The surface this nanobody covers is made of helices and adjoining loops, where aromatic and aliphatic side chains lie among glutamates. It belongs to the C-terminal domain of a PanE/ApbA ketopantoate reductase from the Terrabacteria group.

Target sequence: MLNVGVNQTCMVYGTTYGGVINEEEPHRTFISAMREVIAVANAEGIALSEKELNMYVSLIASLQPDLMPSMAQDRINKKPCEVDAFSGKLIELAERHGLHVPVNRFLNRQAKEIESEYI

Starting nanobody: QVQLVESGGGLVQAGGSLRLSCAASRRTSSIVSMAWFRQAPGKEREFVAKITWPSGSTTYGDSVKGRFTISRDKGKNTVYLQMDSLKPEDTAVYYCAAGGFYRDSNSEGRFDYWGQGTQVTVSS

The two are predicted to dock like this:
Amino acid sequence: MLNVGVNQTCMVYGTTYGGVINEEEPHRTFISAMREVIAVANAEGIALSEKELNMYVSLIASLQPDLMPSMAQDRINKKPCEVDAFSGKLIELAERHGLHVPVNRFLNRQAKEIESEYI
Amino acid sequence: QVQLVESGGGLVQAGGSLRLSCAASRRTSSIVSMAWFRQAPGKEREFVAKITWPSGSTTYGDSVKGRFTISRDKGKNTVYLQMDSLKPEDTAVYYCAAGGFYRDSNSEGRFDYWGQGTQVTVSS
Repeated sequence: MLNVGVNQTCMVYGTTYGGVINEEEPHRTFISAMREVIAVANAEGIALSEKELNMYVSLIASLQPDLMPSMAQDRINKKPCEVDAFSGKLIELAERHGLHVPVNRFLNRQAKEIESEYI
Repeated sequence: QVQLVESGGGLVQAGGSLRLSCAASRRTSSIVSMAWFRQAPGKEREFVAKITWPSGSTTYGDSVKGRFTISRDKGKNTVYLQMDSLKPEDTAVYYCAAGGFYRDSNSEGRFDYWGQGTQVTVSS
């Protein structure tokens, strides 16, 4: 669940772990997407907070900055990715709880648009 | 790879307007940002404007802010530069540029693809 934000953001913006930490728009998008995940997780009875978000951000910042998560690699290789297995499930859960996840919806739409150009 | 084709350049009187277009040969899957740069005779290439393809976010160089507007039509893989209140100082060759990776930096080295340029001349 926590990997959804970094994977989609890096794919959509064509960036790396370093980029999602250090480049303004990808970073802002990544953080906002993760806060939506936390809200949905809490609605599902999973206790997550800003503490877990900060720990996860620190983990990503500790990775080699030029590395890419799997969805960003799939874009480079023009391979289908499992976007619905990640953000698609999150969006479904959010709808069940009446929660809005606009950043995850944006990332989902952009990832699908990118994939449609491979076919 | 990606080919960029500029159009819309020409001669205009000071205070006038022009609209430049740049069509990309490929769909957006290879492009994250598009930008305009310009180069006047004897000067280094200067950043004019950038649009982030997925979000539509825009950035402008200080010398054109408030006068120029960058926009996109994703369906046509085209970026536009609307140039209003033109000054003789805007005379330059205008280049379209595109990059496949997001960068905060607007330096020309951050863009992978370039058009051949279109001349804009503003007479006083």

Residues are numbered sequentially along each chain, not by an antibody scheme. Every structure and outcome here reflects a computed view of the interface, not a laboratory measurement. Each variant is made from the best design so far, the baseline, and compared with it.

Arg103 in the binder's CDR3 only grazes target Glu23. How does the R103S variant bind compared with the baseline?

It is predicted to bind more weakly, with no reliable pose, so Arg103 stays. So slight a contact explains little, though the positive charge may suit the acidic surface nearby.

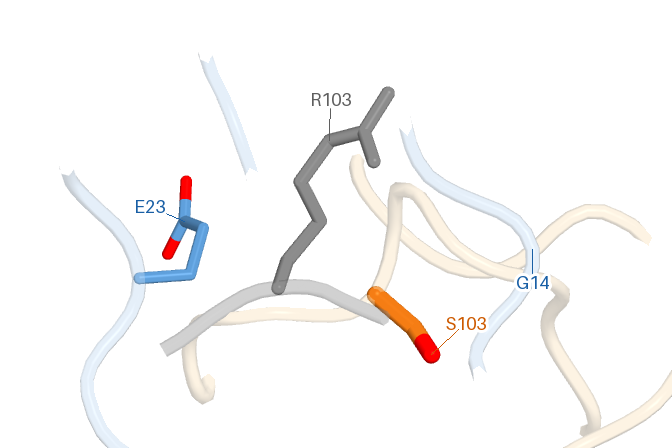
R103S on the earlier pose, with the old side chain gray, the new one orange, and target Gly14 and Glu23 blue. Only one of the repeated predictions is pictured each time, with dashes for its possible hydrogen bonds; the discussion ignores those that don't recur across predictions.

Ile31 in CDR1 brushes target Arg75. Following I31V, how does the binder compare with the baseline?

It is expected to bind comparably, and Ile31 is kept. Valine brushes Arg75 too, suggesting that isoleucine's extra carbon contributes little.

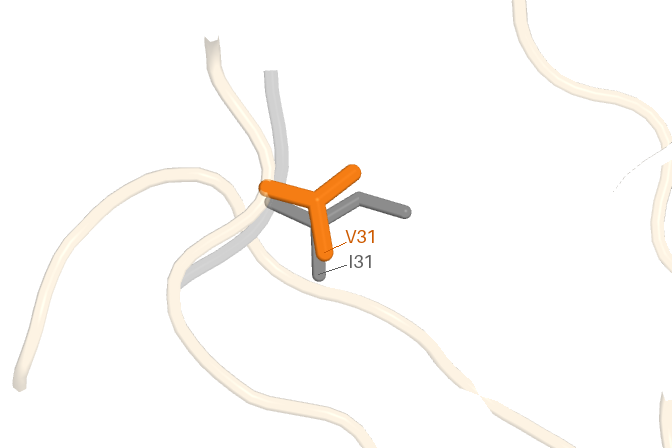
I31V, with no target residue close enough to draw.

Ser55 in CDR2 hydrogen-bonds to target Glu25. What is the expected outcome of S55D?

Predicted binding is greatly diminished, so Ser55 stays. The variant cannot be placed with confidence, but a carboxylate would probably repel the glutamate that the hydroxyl pairs with.

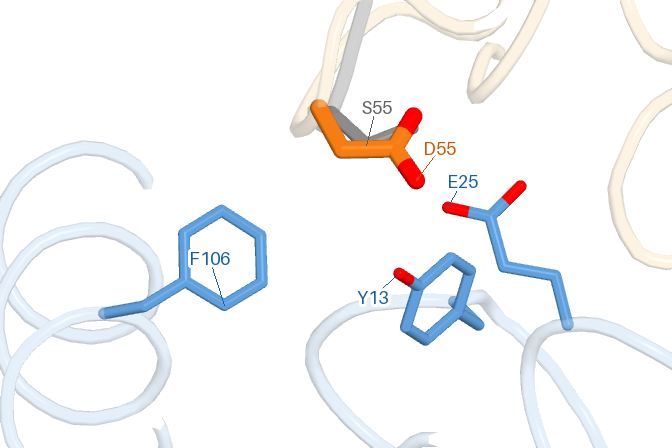
S55D on the earlier pose, with target Tyr13, Glu25 and Phe106.

Tyr102 in CDR3 lies against target Tyr13, Glu23, Glu25 and Pro26, and its backbone hydrogen-bonds to that of Tyr13. How does the Y102T variant bind relative to the baseline?

It is modelled as binding far more weakly, with an uncertain pose, and Tyr102 remains. Threonine is probably too short to cover the surface that the ring spans.

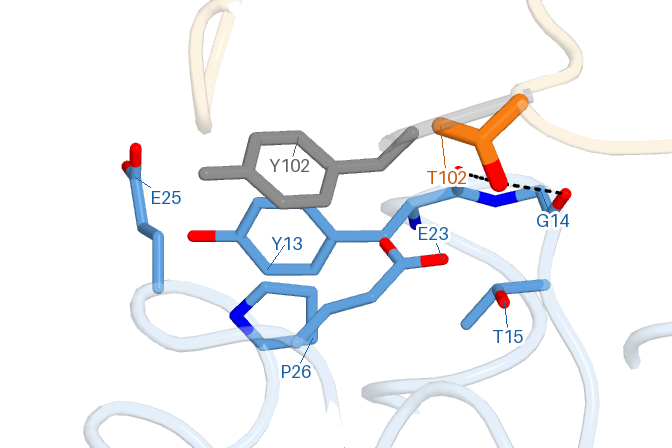
Y102T with target Tyr13, Glu23, Glu25 and Pro26.

Thr28 in CDR1 hydrogen-bonds to target Glu117 through both backbone and side chain. After T28D, how does binding compare?

It is predicted to be worse, so Thr28 stays. No dependable pose emerges, but aspartate would replace a hydrogen-bond donor with a negative charge, plausibly repelling Glu117.

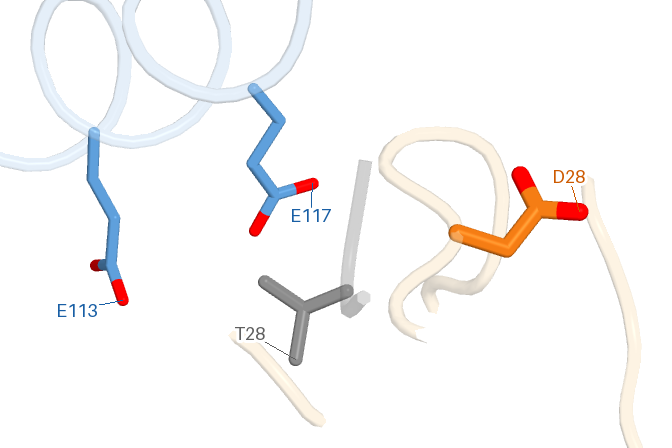
T28D on the earlier pose, with target Glu113 and Glu117.

Ser29 in CDR1 touches target Ile114 and Glu117, hydrogen-bonding to Glu117 through its hydroxyl and to Arg75 and Glu117 through its backbone. Phe101 in CDR3 rests on target Gly14 and Met68. What should be expected of S29W/F101R?

Predicted binding improves, and both mutations enter the baseline. Trp29 keeps the backbone bonds and reaches target Lys78 and Tyr118. Arg101 meets target Gly14 and Thr15 and hydrogen-bonds to Thr16, while binder Ser55 gains contact with target Phe106. The broad indole and the new polar contact could each help, but this variant cannot separate them.

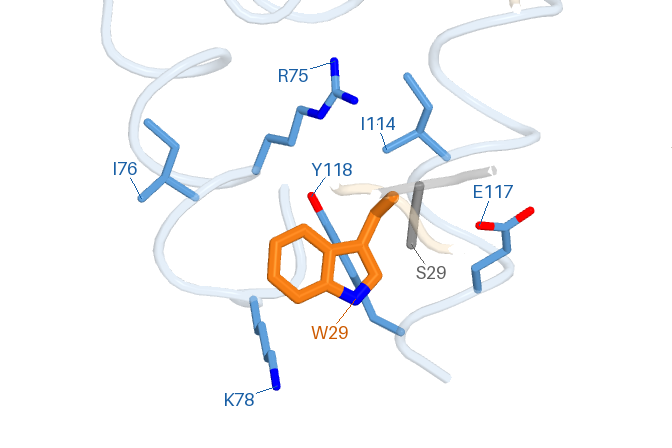
S29W with target Arg75, Lys78, Ile114, Glu117 and Tyr118.

Thr52 in CDR2 sits against target Tyr13. How does the T52I variant bind compared with the baseline?

It is predicted to bind more tightly and is carried forward. Ile52 still meets Tyr13, and binder Trp29 now also leans on target Glu117. A wholly nonpolar side chain probably suits the tyrosine ring better than threonine does.

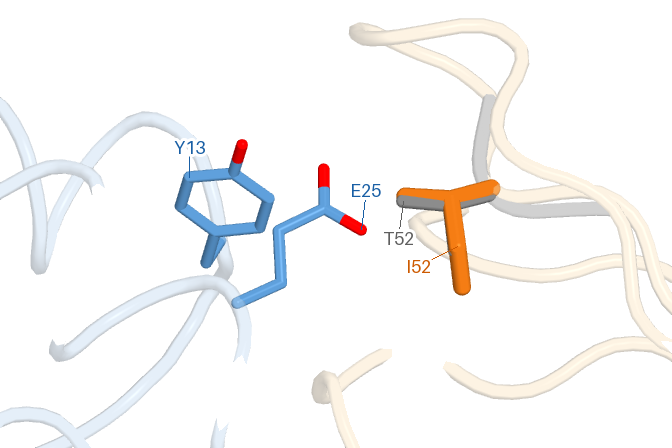
T52I with target Tyr13 and Glu25.

Ser30 in CDR1 makes only glancing contact with target Arg75. Following S30L, how does the binder compare?

It is expected to bind better, and Leu30 joins the baseline. Leucine merely skims target Arg75 and Ile76, so the contacts do not clearly explain the gain.

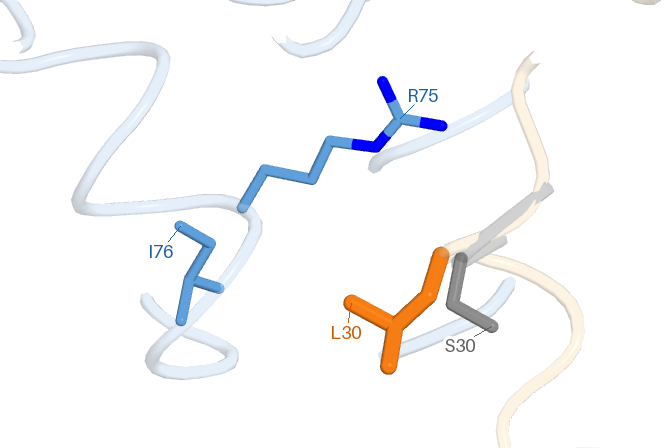
S30L with target Arg75 and Ile76.

Pro54 in CDR2 nestles against target Val12, Tyr13 and Gln110. What is the expected outcome of P54Y?

Computed binding is greatly diminished, so Pro54 stays. The pose shifts, and of those partners Tyr54 retains only Tyr13. The ring is probably too large for the space that proline occupies.

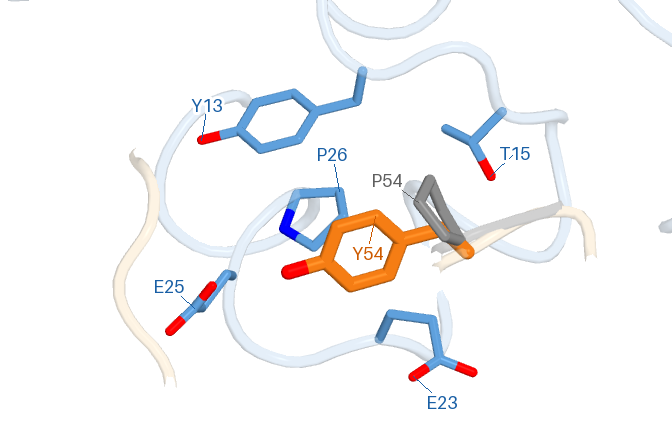
P54Y with the old binder laid onto the new pose, beside target Tyr13, Glu23, Glu25 and Pro26.

Val32 in CDR1 rests on target Tyr13, while Gly100 in CDR3 lightly touches target Tyr13 and Gly14. How does the V32G/G100D variant bind relative to the baseline?

It is predicted to bind far more weakly, and neither mutation is kept. Gly32 loses Tyr13 and only grazes target Arg75, while Asp100 skims Tyr13, Gly14 and Arg75. Binder Leu30 gains a backbone bond to Arg75, but Ser55 and Arg101 lose their packing against target Phe106 and Gly14, respectively. Uncovering Tyr13 or crowding a charge beside it could be responsible.

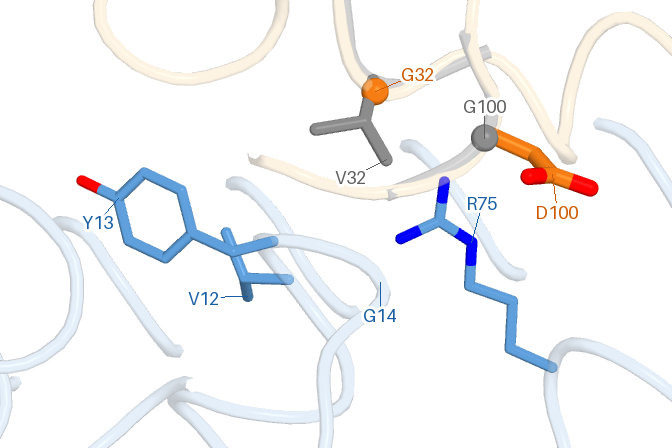
V32G/G100D with target Val12, Tyr13, Gly14 and Arg75.

Binder Pro54 still contacts target Val12, Tyr13 and Gln110. After P54V, how does binding compare?

It is modelled as comparable, leaving the baseline unchanged. Val54 keeps those partners and adds target Phe106, and binder Tyr102 gains a backbone bond to target Gly14. However, binder Ser55 no longer rests on Phe106, nor Arg101 on Gly14. Compact valine seems to fit, with gains and losses roughly cancelling.

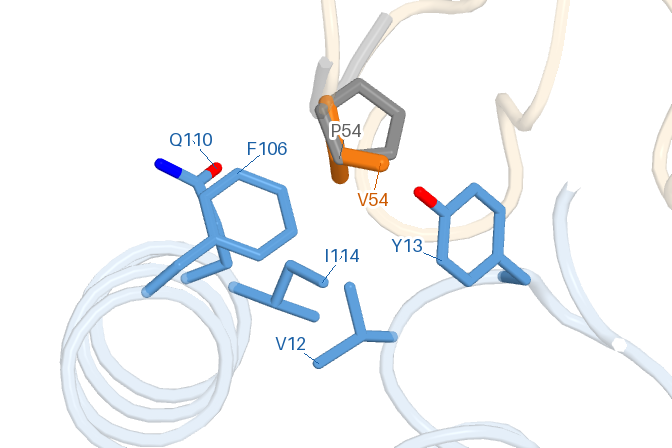
P54V with target Val12, Tyr13, Phe106 and Gln110.

What should be expected of P54F, which replaces that same proline against target Val12, Tyr13 and Gln110?

Predicted binding falls sharply, and proline remains. Phe54 touches target Val12, Tyr13 and Phe106 but not Gln110. Binder Trp29, Ile52 and Ser55 lose their packing against target Glu117, Tyr13 and Phe106, respectively. As with tyrosine, aromatic bulk here appears to disturb the wider interface.

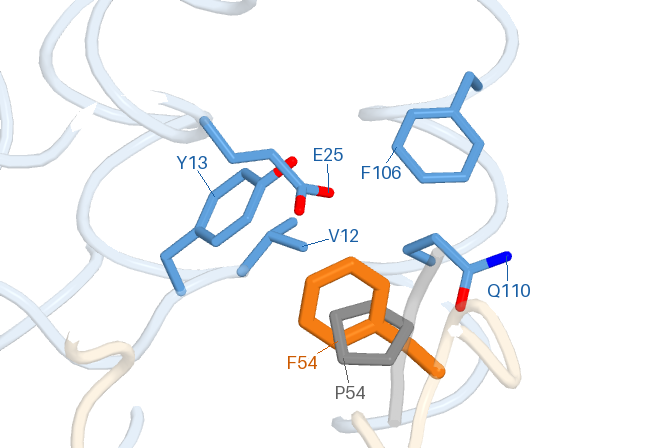
P54F with target Val12, Tyr13, Phe106 and Gln110.

Binder Thr28 now only brushes target Glu117, while Tyr102 retains its backbone bond to target Tyr13 and its packing against Tyr13, Glu23, Glu25 and Pro26. How does the T28N/Y102D variant bind compared with the baseline?

It is expected to bind far more weakly, has no trustworthy pose, and is set aside. Trading the ring for an acid among glutamates is a plausible cause, consistent with Y102T, although T28N may contribute.

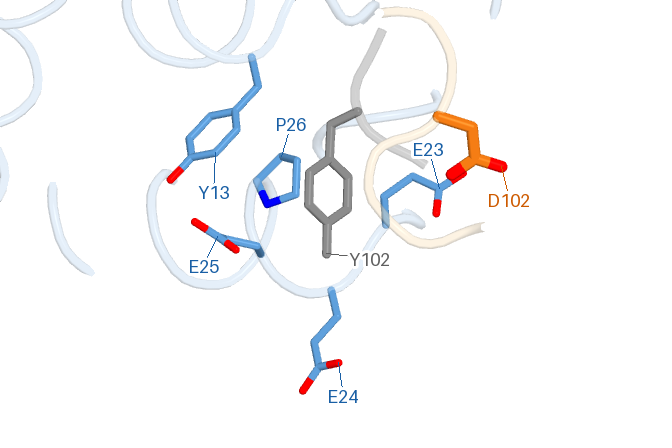
Y102D on the earlier pose, with target Tyr13, Glu23, Glu24, Glu25 and Pro26.

Binder Trp29 lies against target Lys78, Glu117 and Tyr118, with backbone bonds to Arg75 and Glu117. Following W29L, how does the binder compare?

It is predicted to bind worse, so Trp29 stays. Leu29 touches target Ile114, Glu117 and Tyr118 and still bonds to Arg75, but loses Lys78 and the backbone bond to Glu117. Binder Ile31 also loses its backbone bond to Arg75. The indole may both extend the packing and position CDR1 for hydrogen bonding.

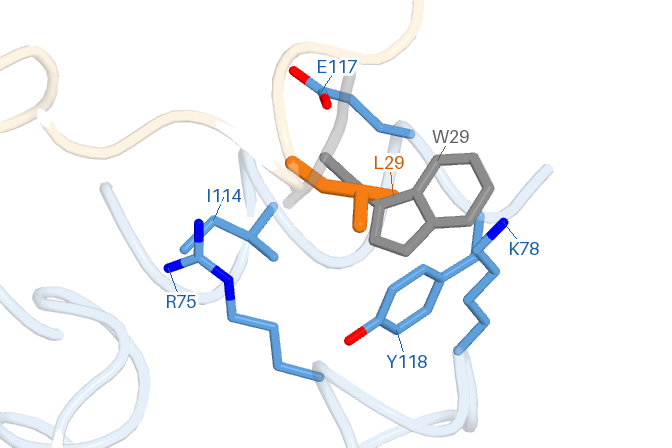
W29L with target Arg75, Lys78, Ile114, Glu117 and Tyr118.

Ser57 in CDR2 hydrogen-bonds to target Glu25. Asp104 in CDR3 sits against target Glu23 and Glu24 despite their like charges, bonding through its backbone to Glu23 and through its side chain to the backbone of Glu24. What is the expected outcome of S57K/D104Q?

Computed binding is greatly diminished, and both mutations are dropped. Lys57 loses the Glu25 bond and approaches the positively charged target Arg28. Gln104 keeps the hydrogen bonds but loses the packing, and binder Ser55 parts from target Phe106. New repulsion and lost contacts may outweigh any relief from removing the acid, though neither mutation is tested alone.

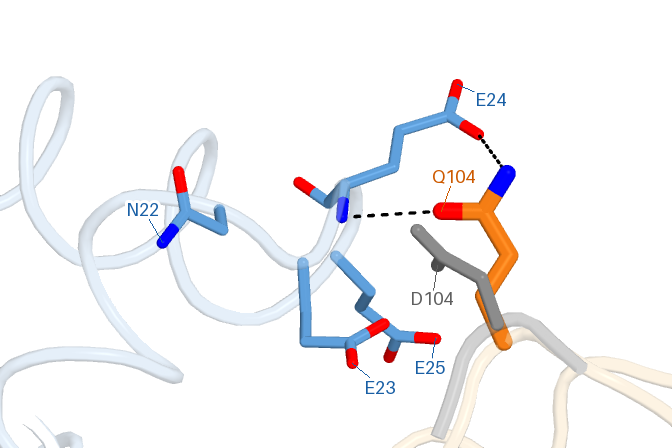
D104Q with target Asn22, Glu23, Glu24 and Glu25.

The best design overall carries S29W/S30L/T52I/F101R. It is predicted to bind far better than the starting nanobody, with a confidently modelled interface.

Final sequence: QVQLVESGGGLVQAGGSLRLSCAASRRTWLIVSMAWFRQAPGKEREFVAKIIWPSGSTTYGDSVKGRFTISRDKGKNTVYLQMDSLKPEDTAVYYCAAGGRYRDSNSEGRFDYWGQGTQVTVSS

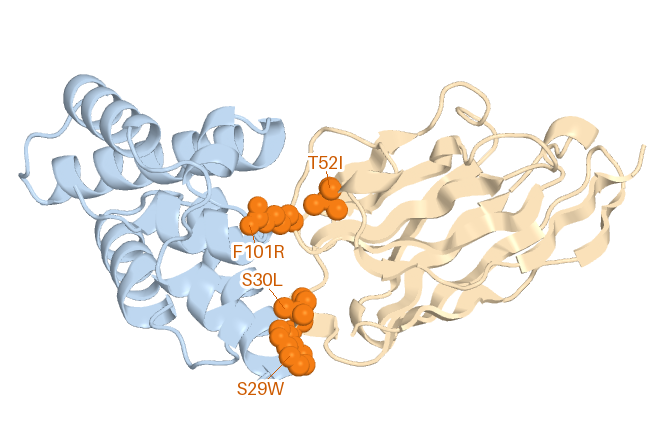
The final complex, with the target pale blue, the binder pale orange, and side chains that differ from the start as orange spheres.

The predictions favor a binder that surrounds target Tyr13 with nonpolar and aromatic side chains: Val32, Ile52, a compact proline or valine at 54, and Tyr102, which also pairs with its backbone. In CDR1 they favor tryptophan at 29, reaching target Lys78 and Tyr118 while the loop's backbone bonds to Arg75 and Glu117, and leucine at 30 for less evident reasons.

On the polar side, the favored design offers the small hydroxyls of Ser55 and Ser57 to target Glu25, and Asp104 to the backbone of target Glu24. It keeps Arg103 and includes Arg101, whose separate contribution is unknown. Framework Lys74, never varied, hydrogen-bonds to target Gln110 and forms a salt bridge with Glu113.

The predictions argue against aspartate at binder positions 28 and 55, aromatic bulk at 54, and smaller side chains at 29 and 102. They also suggest caution in adding positive charge simply because the surface is acidic, since a lysine at 57 ends up near a target arginine.